# A minibinder interface on an EGF-like domain-containing protein

A target tyrosine sits at the heart of this site, its ring met by a helix, a loop and a strand of a 67-residue minibinder. The target is an EGF-like domain-containing protein from Rhodosorus marinus. All structures here, and all verdicts on whether a mutation strengthens, weakens or preserves binding, are computed rather than measured.

Target sequence: MIEDGDECSPNPCLNGATCVDQVADFTCLCKRGFTGERCERAIGLLQVQVVRGRNLPDKDGFLAGKSDPYVRVTAYDIDNKSLSLRTSEKGGDQNPNWNQNLFFGYRSWVSMRIEVMDSDGFFNGRDDQLLPTRIIYVGVPFSGTRSDRICDSSSCRRYVDITFTYRN

Starting binder: DTIENLTDKEEFELLKKHSKKRKVVKIGDFGKPYALLDIFDNVWVFIDGKFMSVKPPLKEEIKKLLQ

Each trial mutates the parent sequence, meaning the best design so far. Mutations are always in the binder and carry forward only where stated.

## The loop beside target Tyr106

Trial 1 changes Phe40 to Val, and predicted binding to the target persists about unchanged. The phenylalanine lies against target Phe103, Gly105 and Tyr106, whereas valine meets target Arg107. The binder also shifts, bringing its Lys59 into a salt bridge with target Asp25, so new contacts may offset the missing ring.

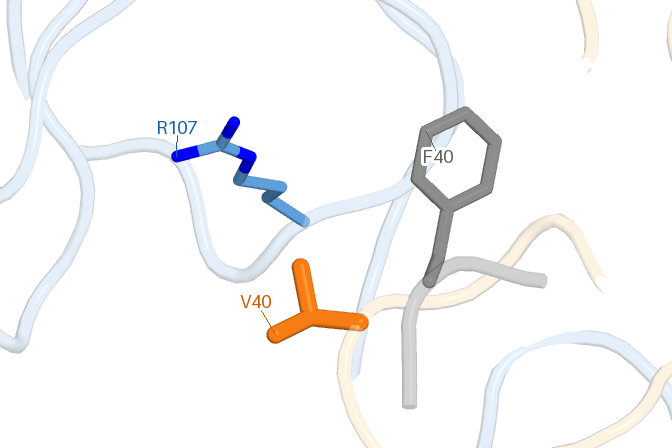
Phe40 (gray) to Val (orange) beside target Arg107 (blue), with the old binder laid onto the new pose. Dashes in these pictures mark polar contacts in a single prediction; the text goes by what most predictions agree on, which may be fewer bonds.

In trial 2, the Phe40 to Asn variant is set against the parent sequence, and its computed binding is superior. Asparagine hydrogen bonds to the backbone of target Phe104 and Tyr106, and both touches and hydrogen bonds to target Arg107. A small amide apparently satisfies polar groups that a phenyl ring can only cover. Asn40 carries forward.

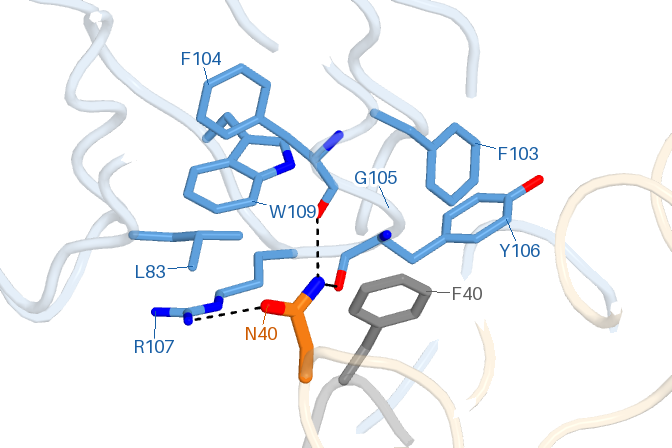
Phe40 to Asn, with target Phe103 through Arg107.

## The amino terminus and the fourth strand

Trial 3 combines Ile3 to Val with Leu15 to Val, and the modelled grip on the target loosens sharply. In the parent sequence, Ile3 rests on target Leu45, Gln47 and Thr165, while Leu15, in the first helix, covers target Phe103 and Tyr106. The variant cannot be placed reliably. Valine shortens both side chains and suits helices less well than leucine, but neither mutation is tested alone.

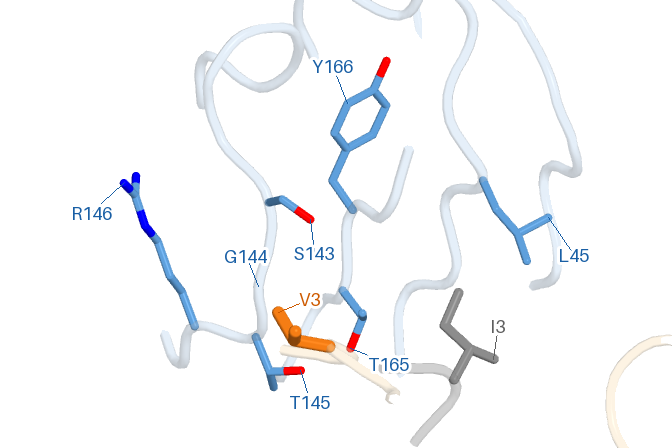
Ile3 to Val, overlaid on the earlier pose near target Leu45, Thr145 and Thr165.

With Met52 to Tyr, in trial 4, the binder is predicted to hold the target much less firmly. Met52, on the fourth strand, lies against target Leu29 and Cys30. The variant has no dependable bound structure, so contacts cannot explain why tyrosine fares badly in this background.

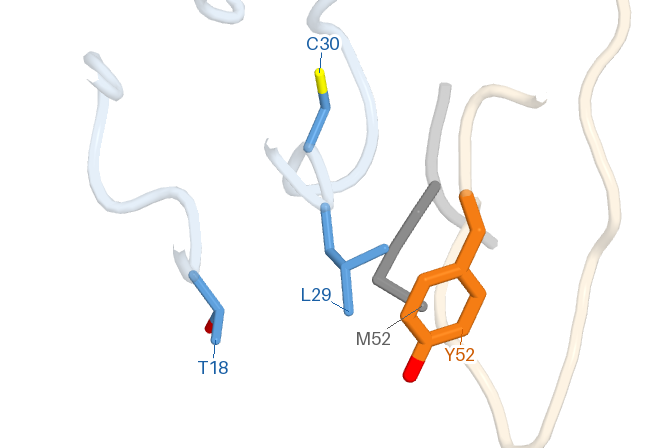
Met52 to Tyr, with target Thr18, Leu29 and Cys30.

For trial 5, Leu14 to Tyr plus Met52 to Ala, expected binding deteriorates greatly. Leu14 ordinarily presses on target Phe103 from the first helix, and alanine lacks methionine's reach toward target Leu29 and Cys30. No convincing pose emerges, and added bulk at one site or lost bulk at the other could be responsible.

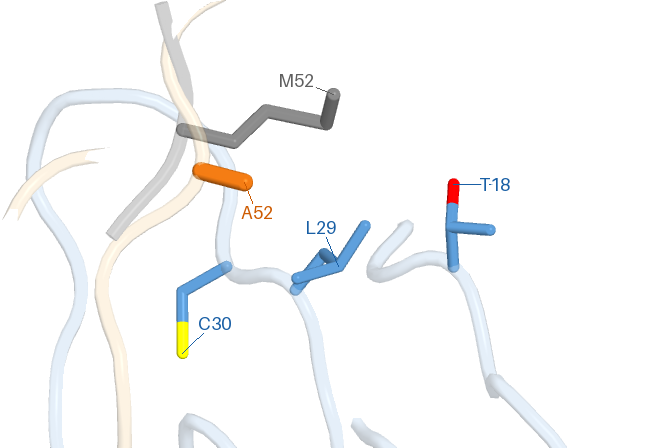
Met52 to Ala, overlaid on the earlier pose beside target Thr18, Leu29 and Cys30.

Trial 6 sets Ser53 to Ile with Lys55 to Asn against the parent sequence, and predicted binding is far superior. Position 53 keeps its main-chain hydrogen bond with target Cys30 but gives up serine's bond to the backbone of target Phe34. In the following loop, Lys55 simply leans on target Gly36 and Glu37, whereas asparagine pairs its backbone with target Cys28 and offers its amide to the backbone of Cys28 and Gly36. This plausibly extends the pairing along the target's strand. Both mutations carry forward.

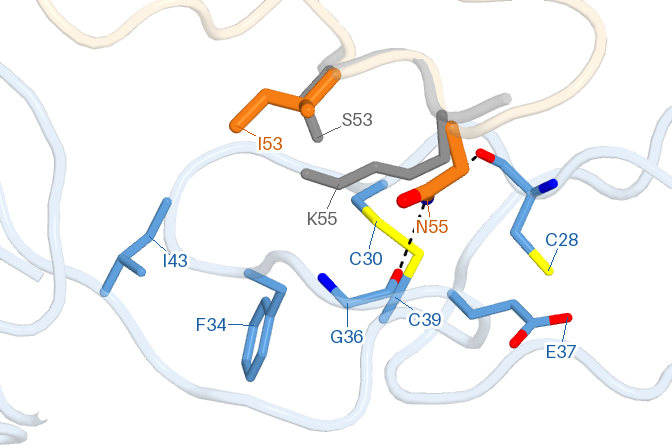
Ser53 to Ile and Lys55 to Asn, with target Cys28, Cys30, Phe34, Gly36 and Glu37.

In trial 7, Thr2 to Ser with Val54 to Ala, the computed grip neither tightens nor loosens appreciably. Either residue at position 2 only grazes target Thr145 and Thr165. Alanine gives up most of valine's contact with target Leu29, but binder Phe30 now reaches that leucine, perhaps compensating.

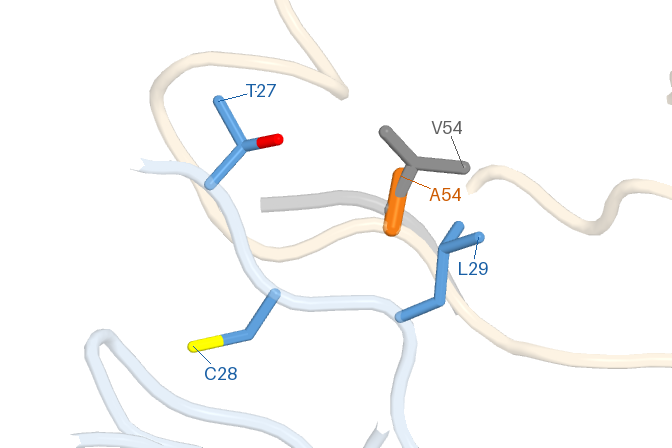
Val54 to Ala, with target Thr27, Cys28 and Leu29.

## The first helix and the flanking loops

With Glu11 to Asp and Leu14 to Gln, in trial 8, the binder is expected to hold the target far less firmly. Glu11 forms salt bridges with target Arg32 and Arg167 and hydrogen bonds to target Tyr106. The variant's position is uncertain. Aspartate may fall short of these partners, or polar glutamine may be a poor match for target Phe103.

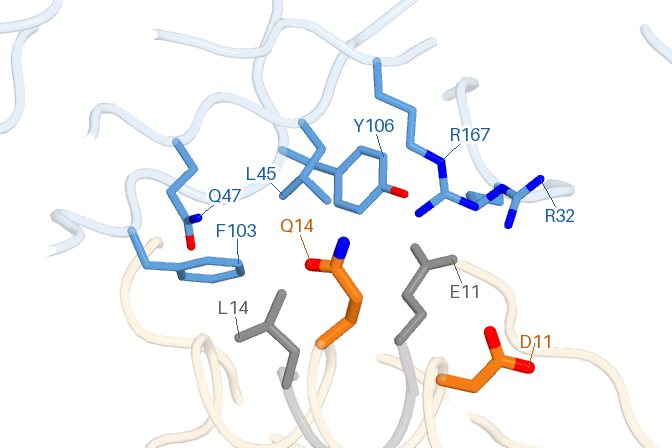
Glu11 to Asp and Leu14 to Gln, overlaid on the earlier pose near target Arg32, Phe103, Tyr106 and Arg167.

For trial 9, Phe30 to Asp plus Asn55 to Ser, predicted binding deteriorates markedly. Phe30 reaches from a loop to target Val20, while aspartate finds no lasting partner. Serine still hydrogen bonds to target Cys28 and adds bonds to Thr27 and Glu37, but loses the one to Gly36. The cost could lie in that exchange or in the lost hydrophobic contact.

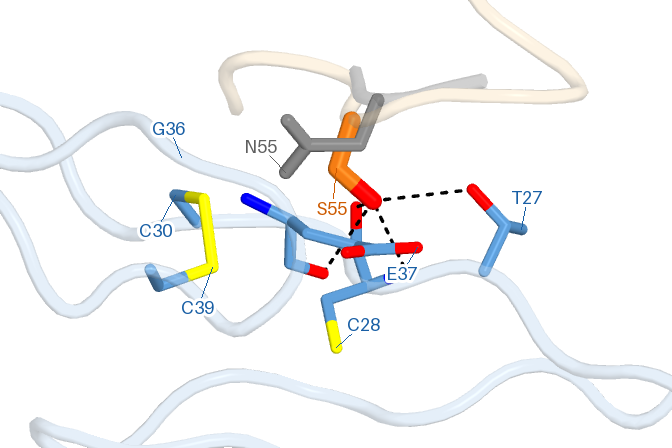
Asn55 to Ser, with target Thr27, Cys28, Gly36 and Glu37.

Trial 10 pairs Glu4 to Arg with Ile39 to Asp, and the modelled grip loosens greatly. Glu4 touches target Gly144 and hydrogen bonds to Thr145, and Ile39 sits against target Leu83. Neither replacement keeps a stable contact. The charge reversal and the carboxylate placed near a leucine are both plausible causes.

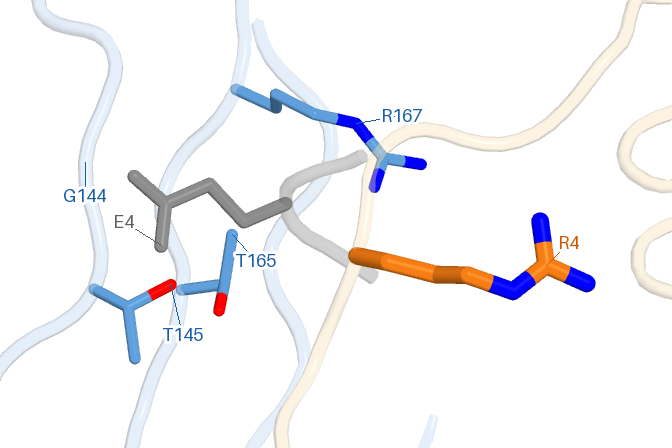
Glu4 to Arg, with target Gly144, Thr145, Thr165 and Arg167.

With Glu11 to His and Ile47 to Lys, in trial 11, the binder is predicted to hold the target about as firmly. Histidine loses the salt bridges to target Arg32 and Arg167, yet still lies against Arg32 and Tyr106 and hydrogen bonds to the tyrosine. Position 47, on the third strand, has no consistent target contact in either form. This suggests that reach and hydrogen bonding matter more than charge at position 11.

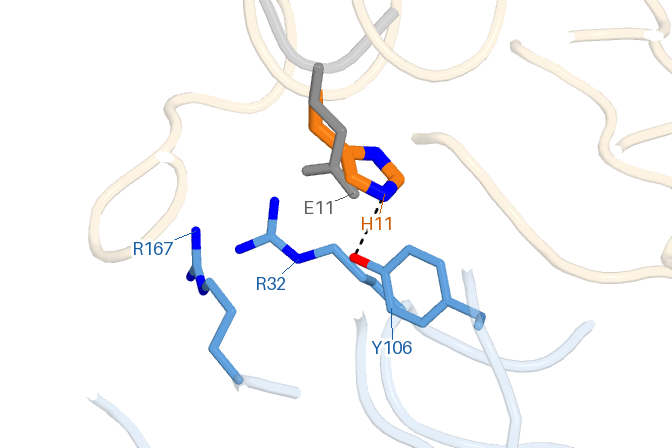
Glu11 to His, with target Arg32, Tyr106 and Arg167.

## Along the target's main chain

Trial 12 sets the reversion of Ile53 to Ser against the parent sequence, and computed binding is far inferior. The variant has no trustworthy pose even with Asn55 present, so isoleucine matters in its own right. Its main-chain bond to target Cys30 does not explain this, since serine makes that bond in an earlier design. One possibility is that the beta-branched side chain steadies the binder's strand.

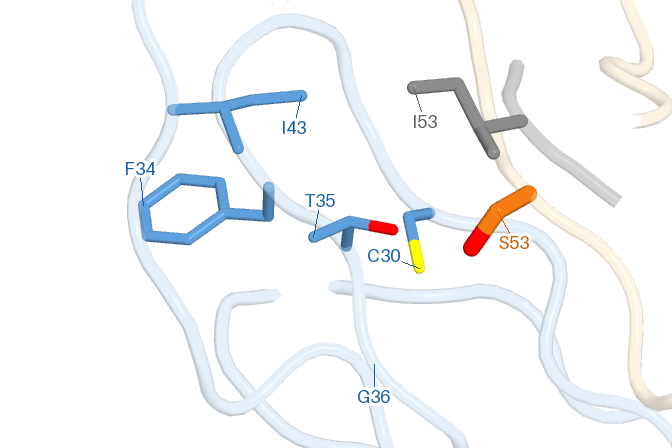
Ile53 to Ser, overlaid on the earlier pose near target Cys30, Phe34 and Ile43.

For trial 13, which returns Asn40 to Phe, expected binding deteriorates steeply. The ring settles against target Leu83, Phe103, Phe104 and Gly105, but the hydrogen bonds to target Phe104, Tyr106 and Arg107 disappear. As in trial 2, this loop seems better served by polar bonds than by nonpolar bulk.

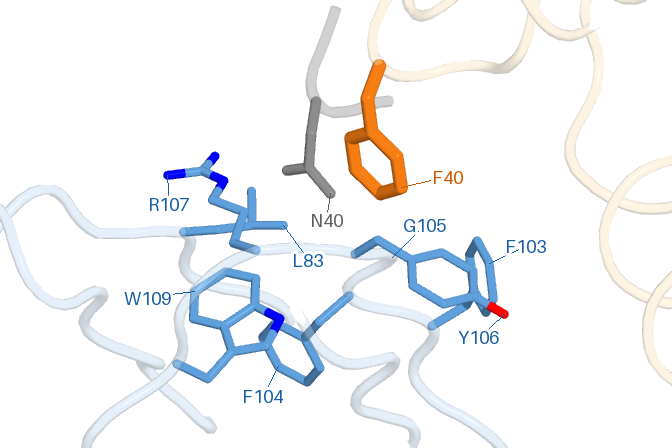
Asn40 to Phe, with target Leu83 and Phe103 through Arg107.

Trial 14 combines Met52 to Tyr with Asn55 to Gln, and the predicted grip tightens. Tyrosine keeps the contact with target Leu29 but not with Cys30. Glutamine retains the backbone pairing with target Cys28 and the bond to Gly36. It loses the side-chain bond to Cys28, but its longer chain lies along target Cys28, Cys30, Thr35, Gly36 and Glu37.

That broader fit may explain the gain, though neither mutation is isolated here. The contrast with trial 4 suggests that the effect of Tyr52 depends on its neighbours at positions 53 and 55. Both mutations carry forward.

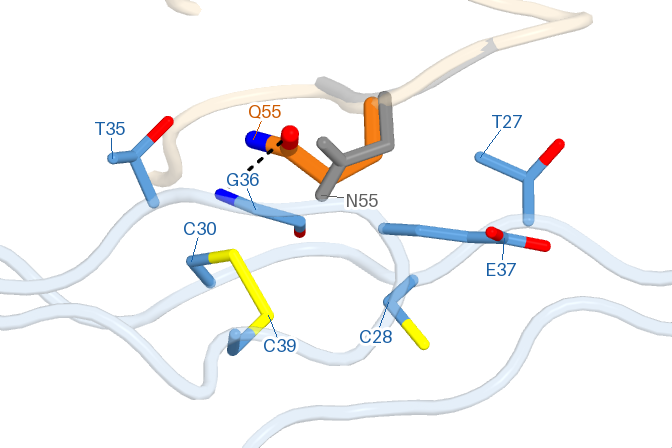
Asn55 to Gln, with target Cys28, Cys30, Thr35, Gly36 and Glu37.

With Gln55 to Ser and Pro57 to Met, in trial 15, the modelled binder holds the target much less firmly. Serine keeps target Cys28 and Glu37 but no longer reaches Cys30, Thr35 or Gly36. In the second helix, methionine only brushes target Thr27, where proline rests, and binder Leu58 loses its backbone bond to that threonine. Serine at 55 again accompanies a large loss, though again with a second mutation.

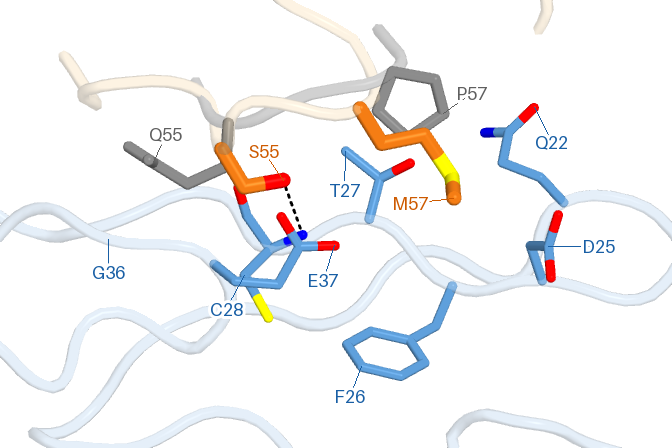
Gln55 to Ser and Pro57 to Met, with target Phe26, Thr27, Cys28, Gly36 and Glu37.

## The helix face toward target Arg32 and Phe103

Trial 16 compares Asp8 to Asn with the parent sequence, and predicted binding is far inferior. Aspartate forms a salt bridge with target Arg32, which the neutral amide hardly touches. The binder shifts, and its Ile3 and Glu4 lose contacts with target Gln47, Thr165 and Gly144. Because aspartate and asparagine are nearly the same size, charge is the likely cause.

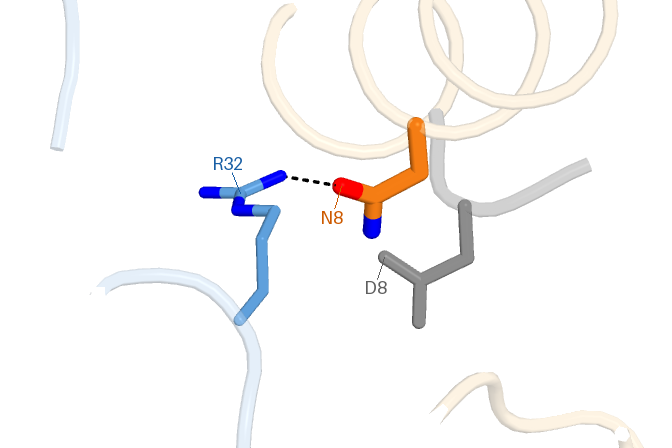
Asp8 to Asn, with target Arg32.

For trial 17, Leu14 to Arg, computed binding deteriorates severely. Leucine offers target Phe103 a compact nonpolar surface, and with the long, charged arginine no credible bound arrangement appears. A preference for a modest hydrophobic side chain would also fit the tyrosine and glutamine variants of trials 5 and 8.

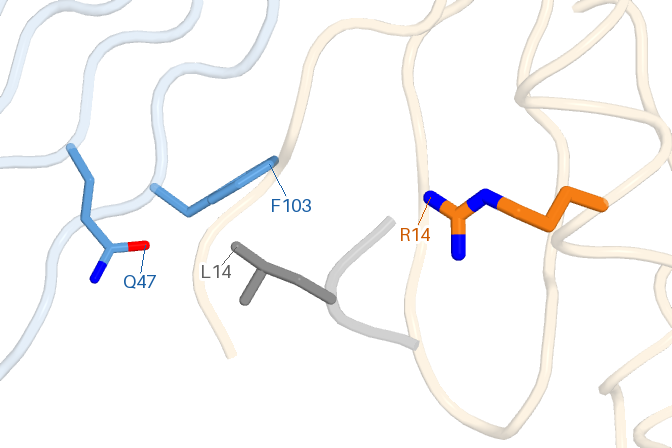
Leu14 to Arg, overlaid on the earlier pose beside target Gln47 and Phe103.

## The whole interface

The best design is that of trial 14, which carries Phe40 to Asn, Met52 to Tyr, Ser53 to Ile and Lys55 to Gln. Its predicted binding is far better than that of the starting binder, and its interface is modelled with confidence.

Final binder: DTIENLTDKEEFELLKKHSKKRKVVKIGDFGKPYALLDINDNVWVFIDGKFYIVQPPLKEEIKKLLQ

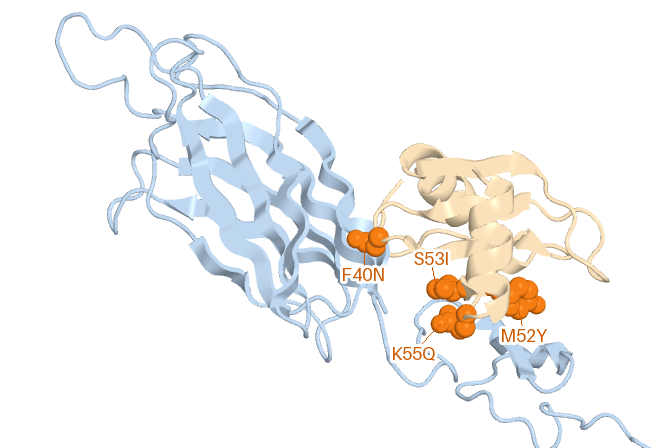
The final complex, with the target pale blue, the binder pale orange and the side chains that differ from the start as orange spheres.

The predictions favor a binder that engages the target's exposed backbone. At binder position 40, this means asparagine, bonding to target Phe104, Tyr106 and Arg107, in preference to phenylalanine or valine. Along target Cys28 and Cys30, it means isoleucine at 53 and an amide at 55 that reaches target Gly36, with the pair Tyr52 and Gln55 faring best. On the first helix, the predictions favor a negative charge at 8 for target Arg32 and leucine at 14 for target Phe103. Position 11 accepts glutamate or histidine, both of which bond to target Tyr106, and positions 2, 47 and 54 tolerate the replacements tried.

The clearest changes to avoid are neutralizing Asp8, placing arginine at 14, restoring Phe40 or Ser53, and introducing Tyr52 beside the original Ser53 and Lys55. On the weaker evidence of paired mutations, the predictions also favor keeping Glu4, Pro57 and the hydrophobic side chains of Ile3, Leu15, Phe30 and Ile39, and avoiding serine at 55.